Fitting an antibody to a pair of tyrosines on YwnA

A tyrosine asks two things of a binding partner: a nonpolar surface for its ring, and water or a hydrogen bond for its hydroxyl. This site on YwnA, a bacterial helix-turn-helix transcriptional regulator, presents two in a row, near a polar stretch of serine, threonine and glutamate. An antibody has to cover the rings without stranding the polar groups around them.

Target sequence: MDTKFAQAIHALVYISETTEIASSQALAKSVGTNPSHIRKITSMLKQAALIESSQGKAGFTLVKPKESITLAEIYQAVHPDKYLFNLHQTPHPQCPIGKRISLVLKPTFDQFKQDLANSLGTKTLSQLIDDLYYSTNNSTL

Starting antibody Fv: VH: QVQLVQSGAEVKKPGASVKVSCKAFGYTFTGYPMHWVRQAPGQGLEWVGWILPKTGNTNYAQKFQGRVTMTRDTSISTAYMELSRLRSDDTAVYYCARGLRRTPHLAIWGQGTMVTVSS VL: DIQMTQSPSSVSASVGDRVTIACRASESLLKGRNWYQQRPGKAPQLLIYAISTLHSGVPSRFSGSGSGTDFTLTINSLQPEDFATYYCQQVELQTSTFGGGTKLEIK

Structure prediction before any mutation:
């Protein structure tokens, strides 16, 4: 999984929890990336209606409560067209396996995609933030 | 009604241990962190640590590392704080407290348990 | 652990006065900045959380504000029941720290 999802979560946590003005520069510094990359992330989050900025107001704010923002929404904001399990194209047309394998794989891949979406939908930004406040040094891999 | 009820006052000698209990009523015990805060006579509030009742995970203030142990029994909705190798400056009222949400703003407090350490 | 400076340590005031109590956290930028009232012989009671949000049932004469490392509690039009000790709290990731307290006494 690329780093855009983690960076988007980091940006949203910063916007939600800090007292500093959540400018593109502040977010880039906190996330540890360049301002151009963070502007790409914030643009995606704005398009998904997760954050907003207003003329005459500094920084970004959340559009809706952190309790209402799911990980599924964040993931979709930064991967709007990404397919995790793409079928390979044009298997050999004369092969009996090649003719059938896509029909067999598609239901399985669709179930995996749905399982990921359901799993991401069960957790909110607020729950991540609560876990952050109560993380322990016992959290090992 | 949400309520935290603590065990009664304790008198201990230096070097002993004390275990204070905090029974929760009126809410899902495993859904909220439990904090412990103490107050020596005439002094301010001092944060001791927290426990997550669901997992048993804890974090303690550095001052208490190695002397405090926080536990819980989820079957009776009760949190415990044990302080060992007691000294006279451990004489204090010990409070348990829970927040309104899973954040550490502490809206619900027990009545306090006086622990007196004297020879 | 962070250092908290709460000032003043005590204040003498009259009913109707406006009182401001201040806290400074040494290094925190987090919004978890709370205020508690403690009357003699009683457990602390939450007044304000998240800098400026009044806890349920707290009179509107109490207000909180803050930016950067500094945050304040203000009591407008002091009432007899407000004579108590006040504590600030800064919430950090994994930990929490209380200020030293401010005793508000009747003049």
């Amino acid at each position: 999984m690329d780093t855009k999802f983690a960076q988007a979560i980091h940006a949203l946590v910063y916007i939600s929890e800090t007292t500093e003005i959540a400018s593109s520069q502040a977010l880039a510094k906190s996330v540890g990336t360049n301002p151009s990359h963070i502007r790409k992330i914030t643009s995606m989050l704005k398009q998904a209606a997760l954050i907003e900025s207003s003329q005459g107001k500094a920084g970004f704010t959340l559009v809706k409560p952190k309790e209402s923002i799911t990980l599924a929404e964040i993931y979709q904001a930064v991967h709007p067209d990404k397919y995790l399990f793409n079928l390979h194209q044009t298997p050999h047309p004369q092969c009996p396996i090649g003719k059938r394998i896509s029909l067999v794989l598609k239901p399985t891949f669709d179930q995996f995609k749905q399982d990921l979406a359901n799993s991401l939908g069960t957790k909110t930004l607020s729950q991540l933030i609560d876990d952050l406040y109560y993380s322990t040094n016992n959290s090992t891999l | 009604q949400v309520q935290l009820v603590q065990s009664g006052a304790e008198v201990k000698k230096p070097g002993a241990s004390v275990k204070v209990s905090c029974k929760a009523f009126g809410y899902t015990f495993t859904g909220y962190p439990m904090h412990w805060v103490r107050q020596a006579p005439g002094q301010g509030l001092e944060w001791v640590g927290w426990i997550l009742p669901k997992t048993g995970n804890t974090n303690y203030a550095q001052k208490f590392q190695g002397r405090v142990t926080m536990t819980r029994d989820t079957s009776i909705s009760t949190a415990y704080m044990e302080l060992s190798r007691l000294r006279s400056d451990d004489t204090a009222v010990y409070y348990c407290a829970r927040g309104l949400r899973r954040t550490p703003h502490l809206a619900i407090w027990g009545q306090g348990t006086m622990v007196t350490v004297s020879s | 652990d962070i250092q908290m400076t709460q000032s003043p340590s005590s204040v003498s005031a009259s009913v109707g006065d406006r009182v401001t109590i201040a806290c400074r956290a040494s290094e925190s930028l987090l919004k978890g900045r709370n205020w508690y009232q403690q009357r003699p012989g009683k457990a602390p009671q939450l007044l304000i959380y998240a800098i400026s949000t009044l806890h349920s049932g707290v009179p509107s004469r109490f207000s909180g504000s803050g930016s950067g490392t500094d945050f304040t509690l203000t009591i407008n039009s002091l009432q007899p029941e407000d004579f108590a000790t006040y504590y600030c709290q800064q919430v950090e990731l994994q930990t929490s720290t209380f200020g030293g307290g401010t005793k508000l006494e009747i003049k």

All the structures and outcomes here come from computation, and none is a measurement. HC and LC mark the antibody's heavy and light chains, each numbered sequentially rather than by an antibody convention. Each candidate is compared with the parent sequence, meaning the best design up to that point.

In the starting model, HC P33, H35, W50, L52 and P104 gather around target Y134, while LC V91 and L93 rest against target Y133. The first light-chain loop, CDR-L1, follows the target's polar stretch from S16 to E20.

Is predicted binding worse or better with HC P33A + LC L30F? Worse. In the parent, HC P33 lies against target Y134, while LC L30 only grazes target E17, T19 and Y133. Alanine offers the tyrosine less surface, and phenylalanine adds bulk near polar residues. Either could be the cost, but the candidate has no reliable modelled pose to check.

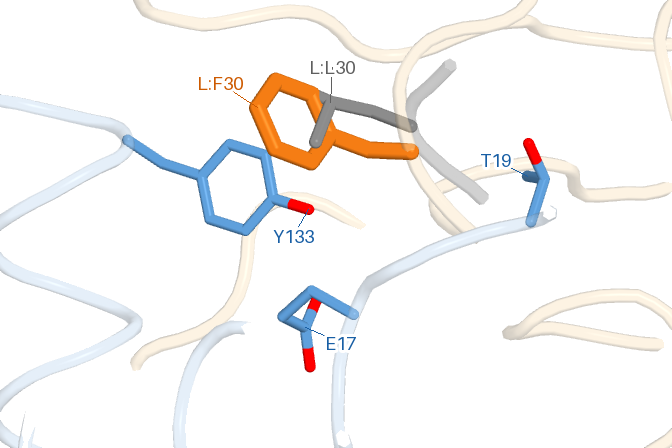
LC L30F near target E17, T19 and Y133, with the old side chain in gray, the new one in orange and target residues in blue. Here and below, any dashes link polar atoms that lie close in one sampled model; the text counts only contacts that most of the models share.

Would HC T103Y + LC V91W + LC Q94F be expected to bind any differently from the parent sequence? Yes, far more weakly. HC T103 brushes target D130 and Y134, LC V91 touches target Y133, and LC Q94 hydrogen-bonds to target Y133 and S135. Phenylalanine cannot reproduce glutamine's side-chain bonds, and three new aromatics may crowd the site, although their placement is uncertain.

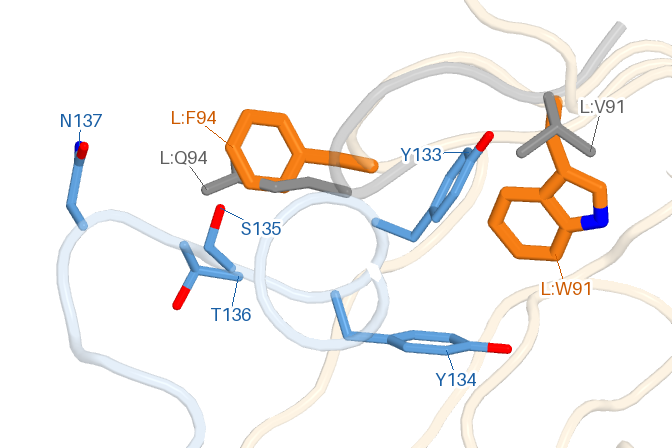
LC Q94F and LC V91W with target Y133, Y134, S135, T136 and N137.

Would swapping the parent for HC H35Q + LC I51V + LC L93F improve our hit? No, it is a predicted setback. HC H35 both touches and hydrogen-bonds to target Y134, LC L93 sits against target L132 and Y133, and LC I51 just reaches target T19. A flexible glutamine may be a poor stand-in for the histidine ring, but without a dependable structure the substitutions cannot be separated.

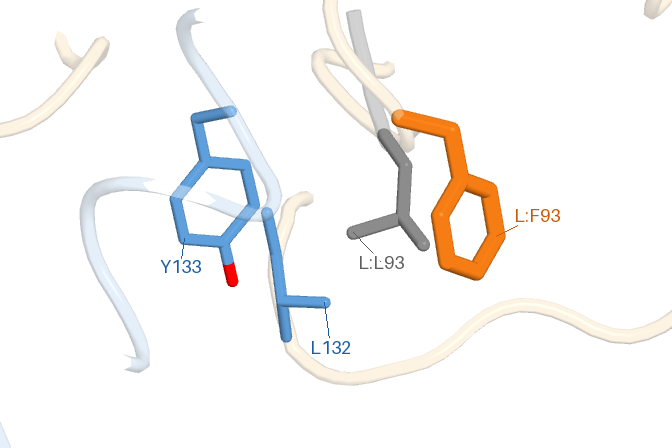
LC L93F beside target L132 and Y133.

Does HC P33M + LC K31N make computed binding worse or better? Far worse. LC K31 lies along target E17 and T18, pairs its backbone with that of E17, and extends its side chain to bond with the backbone of target S16. Asparagine may be too short for that reach, while methionine replaces a compact ring beside target Y134. The model cannot place this candidate with confidence.

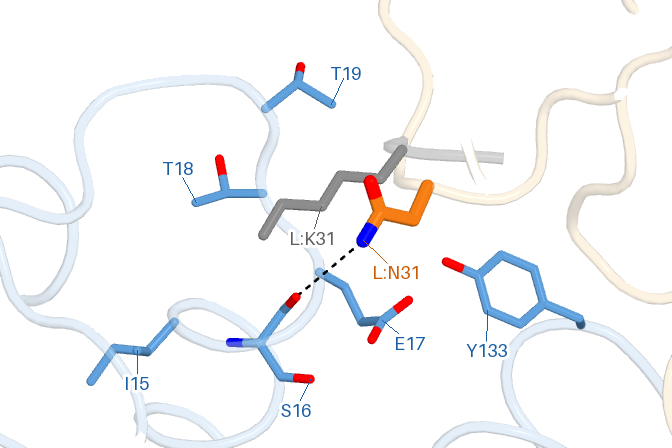
LC K31N with target I15 through T19 and Y133.

Would HC H35I + LC K31F change how the antibody is predicted to bind? Yes, it should bind far more weakly. Isoleucine cannot supply the HC H35 hydrogen bond to target Y134, and phenylalanine cannot supply the LC K31 bond to target S16. No trustworthy pose emerges, but the chemistry suggests that nonpolar surface does not make up for these polar contacts.

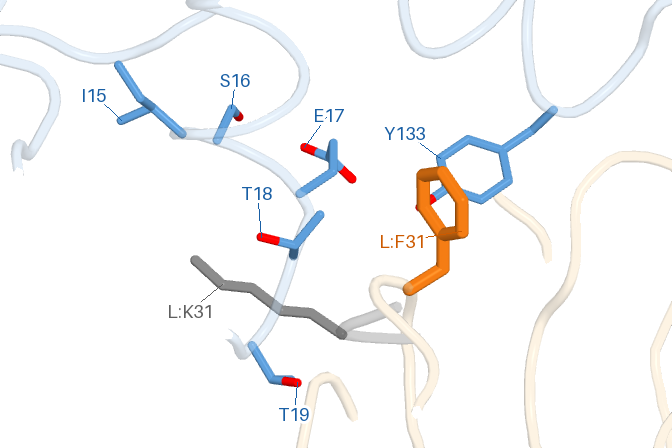
LC K31F laid onto the parent's pose, with target I15 through T19 and Y133.

Would HC W50Y + LC L29Q give us a better hit than the parent? No, the model predicts a setback. HC W50 lays its broad indole against target Y134, and tyrosine has less surface to offer. LC L29 touches target E20 and bonds to target T19 through its backbone, which glutamine could in principle still do. The new contacts are unresolved, so the cause stays open.

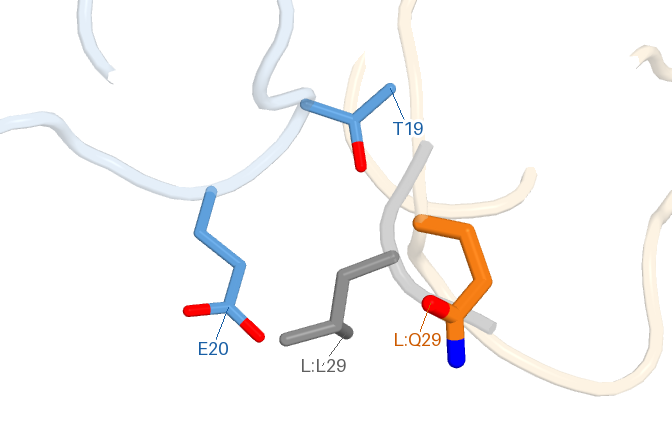
LC L29Q beside target T19 and E20.

Is modelled binding worse or better with HC R102L + LC K31L? Far worse. HC R102 rests against target D130 and LC K31 against target E17, so both substitutions remove a positive charge beside an acidic residue. Leucine also has no amine to offer target S16. These losses are plausible causes, though the candidate yields no convincing complex.

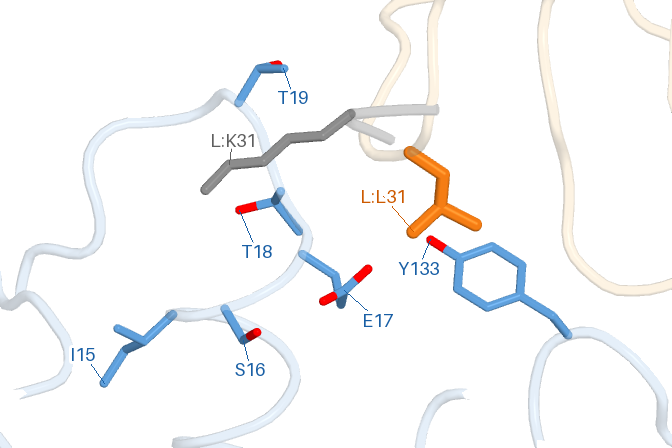
LC K31L laid onto the parent's pose, with target I15 through T19 and Y133.

Would HC L52V + LC K31H + LC L93Y bind any differently from the parent? Yes, far more weakly, by prediction. Valine shortens a side chain touching target Y134, tyrosine enlarges one against target L132 and Y133, and histidine lacks lysine's reach and dependable charge. The pose is again uncertain. Every replacement of LC K31 so far accompanies a large drop, which points to the lysine, although it never changes alone.

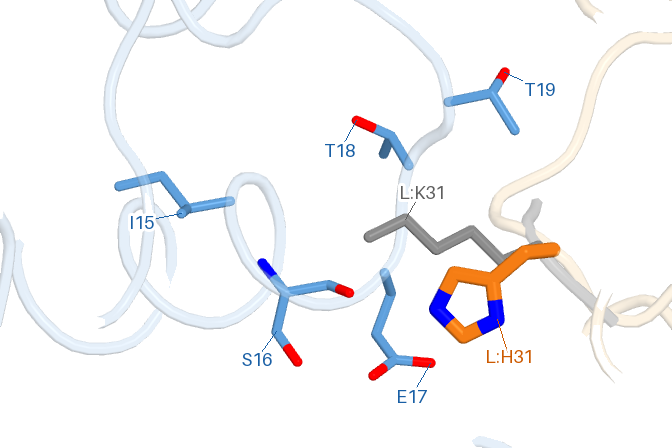
LC K31H laid onto the parent's pose, with target I15 through T19.

Would moving to LC R33K + LC L93V improve our hit? Yes, it is a predicted improvement. LC R33 only skims target T19, and the lysine makes no lasting target contact. LC V93 keeps target L132 but loses Y133 in this model.

The gains appear elsewhere: LC K31 settles against target S16, the backbone of framework residue LC G68 bonds to target T19, and LC Q94 bonds to target N137. The smaller side chains may let the light chain seat differently, though neither can be credited alone. Both are carried into the new parent sequence.

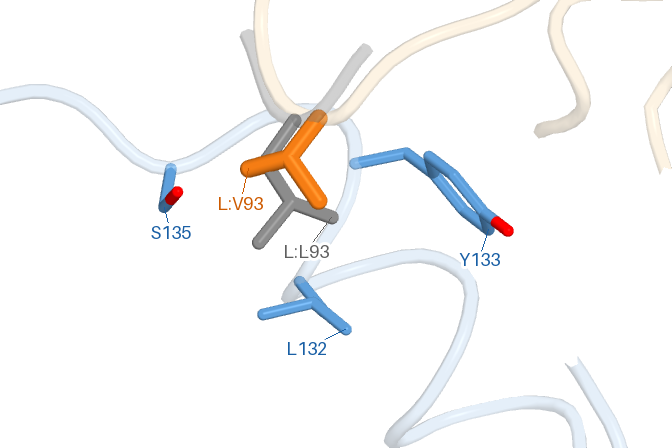
LC L93V with target L132, Y133 and S135.

Is binding expected to be worse or better with HC W50Y + HC N57V + LC E92Y? Far worse. In the current parent, HC W50 spans target Y134, S135 and T136, HC N57 also meets T136, and LC E92 lightly touches target Y133. Shrinking the indole and removing a nearby amide may loosen the heavy chain's hold, but there is no reliable pose to confirm it.

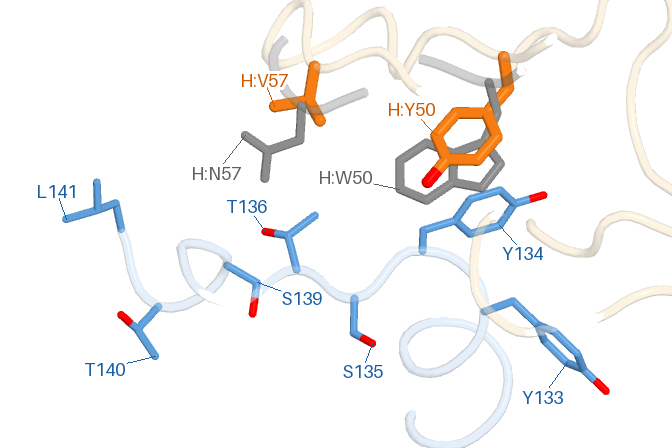
HC W50Y and HC N57V with target Y133 through T136 and S139 through L141.

Would HC L52I + HC P104V + LC Q94G leave the antibody binding any differently? Yes, more strongly in the prediction. HC I52 and V104 both keep their predecessors' contact with target Y134. LC G94 gives up glutamine's bonds to target S135 and N137 but retains the backbone pairing with target Y133. Meanwhile, the HC R102 backbone gains a bond to target Y134, and HC N57 loses touch with target T136.

The glutamine side chain thus seems dispensable here, so any harm from the earlier LC Q94F may have come from bulk. Adding glycine and removing proline also give the backbone more freedom, which could help the loops fit. All three substitutions join the parent sequence.

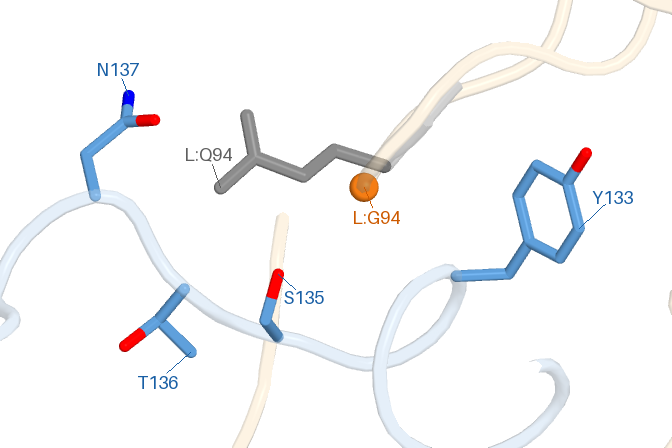
LC Q94G with target Y133, S135, T136 and N137.

Would trading this parent for HC I52V + HC T103V improve our hit? No, it is a computed setback. HC V52 only grazes target Y134, where isoleucine makes firm contact. HC T103 now has a backbone hydrogen bond to that tyrosine, whereas valine merely brushes it and target D130. Valine has the same backbone atoms, so the lost bond suggests a shift in the loop.

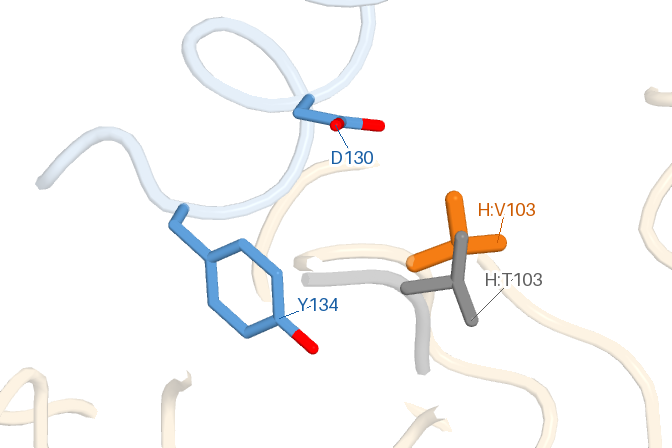
HC T103V beside target D130 and Y134.

Is predicted binding worse or better with HC W50Y + LC L29W? Worse. HC Y50 keeps its contacts and adds hydrogen bonds to the backbone of target Y134 and S135, while LC W29 extends onto target Y14 and T18. However, HC I52 loses contact with target Y134, and HC R102 loses its backbone bond to it. New contacts may fail to pay off when they disturb the neighbors' fit.

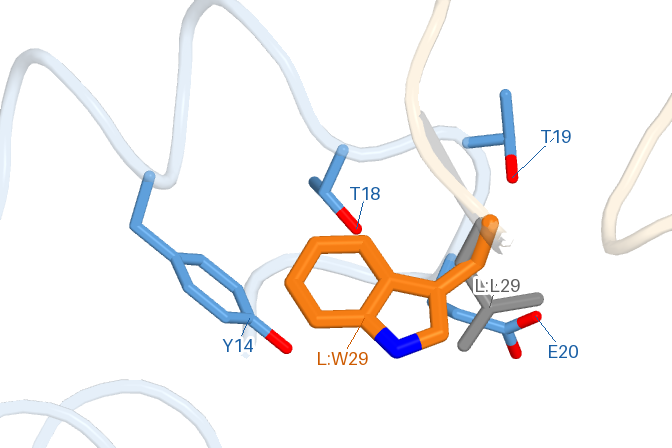
LC L29W with target Y14, T18, T19 and E20.

Would HC H105Y + LC V93L be expected to bind differently from the parent? Yes, more strongly. HC H105 has no persistent target contact, and tyrosine only just reaches target K66. LC L93 restores the starting residue and touches target L132 and Y133, as valine also does in this parent. These local contacts explain little.

Farther away, HC I52 gains target L141, HC N57 bonds to the backbone of target T140, and HC V104 meets target Y133. HC R102 loses its contacts with target D130 and Y134 and its salt bridge to position 131 of the target. A broader resettling may account for the gain, and both substitutions are kept.

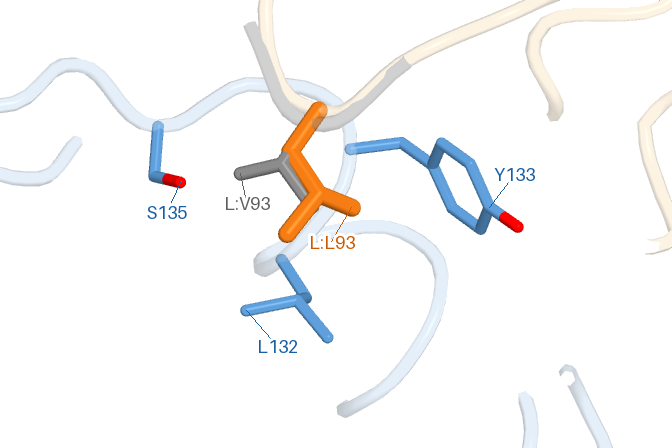
LC V93L with target L132, Y133 and S135.

Would switching to HC I52L + HC T103S + LC L29F improve our hit? No, the prediction is a lateral change. HC L52 keeps target Y134 but loses L141, and HC S103 preserves the backbone bond to Y134. LC F29 holds on to target T19 and E20 and adds a backbone bond to T18. Serine keeping a bond that valine loses hints that a small hydroxyl side chain helps shape the heavy-chain loop. The parent sequence stays.

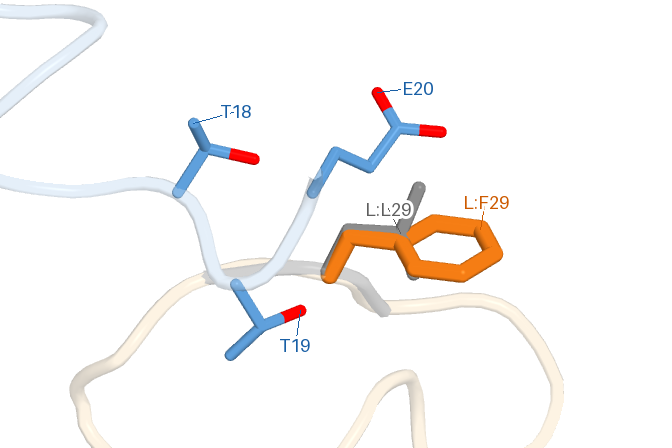
LC L29F with target T18, T19 and E20.

The best design overall is HC L52I + HC P104V + HC H105Y + LC R33K + LC Q94G. It is predicted to bind far better than the start, with moderate confidence in the modelled interface.

Final sequence: VH: QVQLVQSGAEVKKPGASVKVSCKAFGYTFTGYPMHWVRQAPGQGLEWVGWIIPKTGNTNYAQKFQGRVTMTRDTSISTAYMELSRLRSDDTAVYYCARGLRRTVYLAIWGQGTMVTVSS VL: DIQMTQSPSSVSASVGDRVTIACRASESLLKGKNWYQQRPGKAPQLLIYAISTLHSGVPSRFSGSGSGTDFTLTINSLQPEDFATYYCQQVELGTSTFGGGTKLEIK

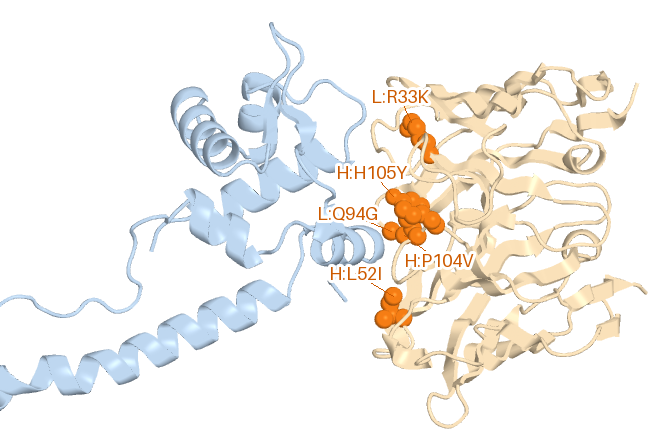
The whole final complex, with the target in pale blue, the antibody in pale orange and side chains that differ from the start as orange spheres.

The predictions favor a binder that encloses the two tyrosines closely. Around target Y134, that means compact proline at HC 33, hydrogen-bonding histidine at HC 35, broad tryptophan at HC 50, and isoleucine or leucine at HC 52, with threonine or serine at HC 103. Valine at HC 104 spans both tyrosines. Beside target Y133, modest aliphatic side chains suit LC 91 and 93, and glycine suffices for the backbone bond at LC 94.

On the polar stretch, the models favor lysine at LC 31 against target S16 to T18, supported by backbone bonds from LC 29 and 68 to target T19. Elsewhere, HC R101 adds a salt bridge to target E67. The changes to avoid are replacing LC K31, shrinking HC W50 to tyrosine or HC 52 to valine, and putting aromatics at LC 91 to 94. Every candidate combines substitutions, so these preferences are inferred from patterns across the series.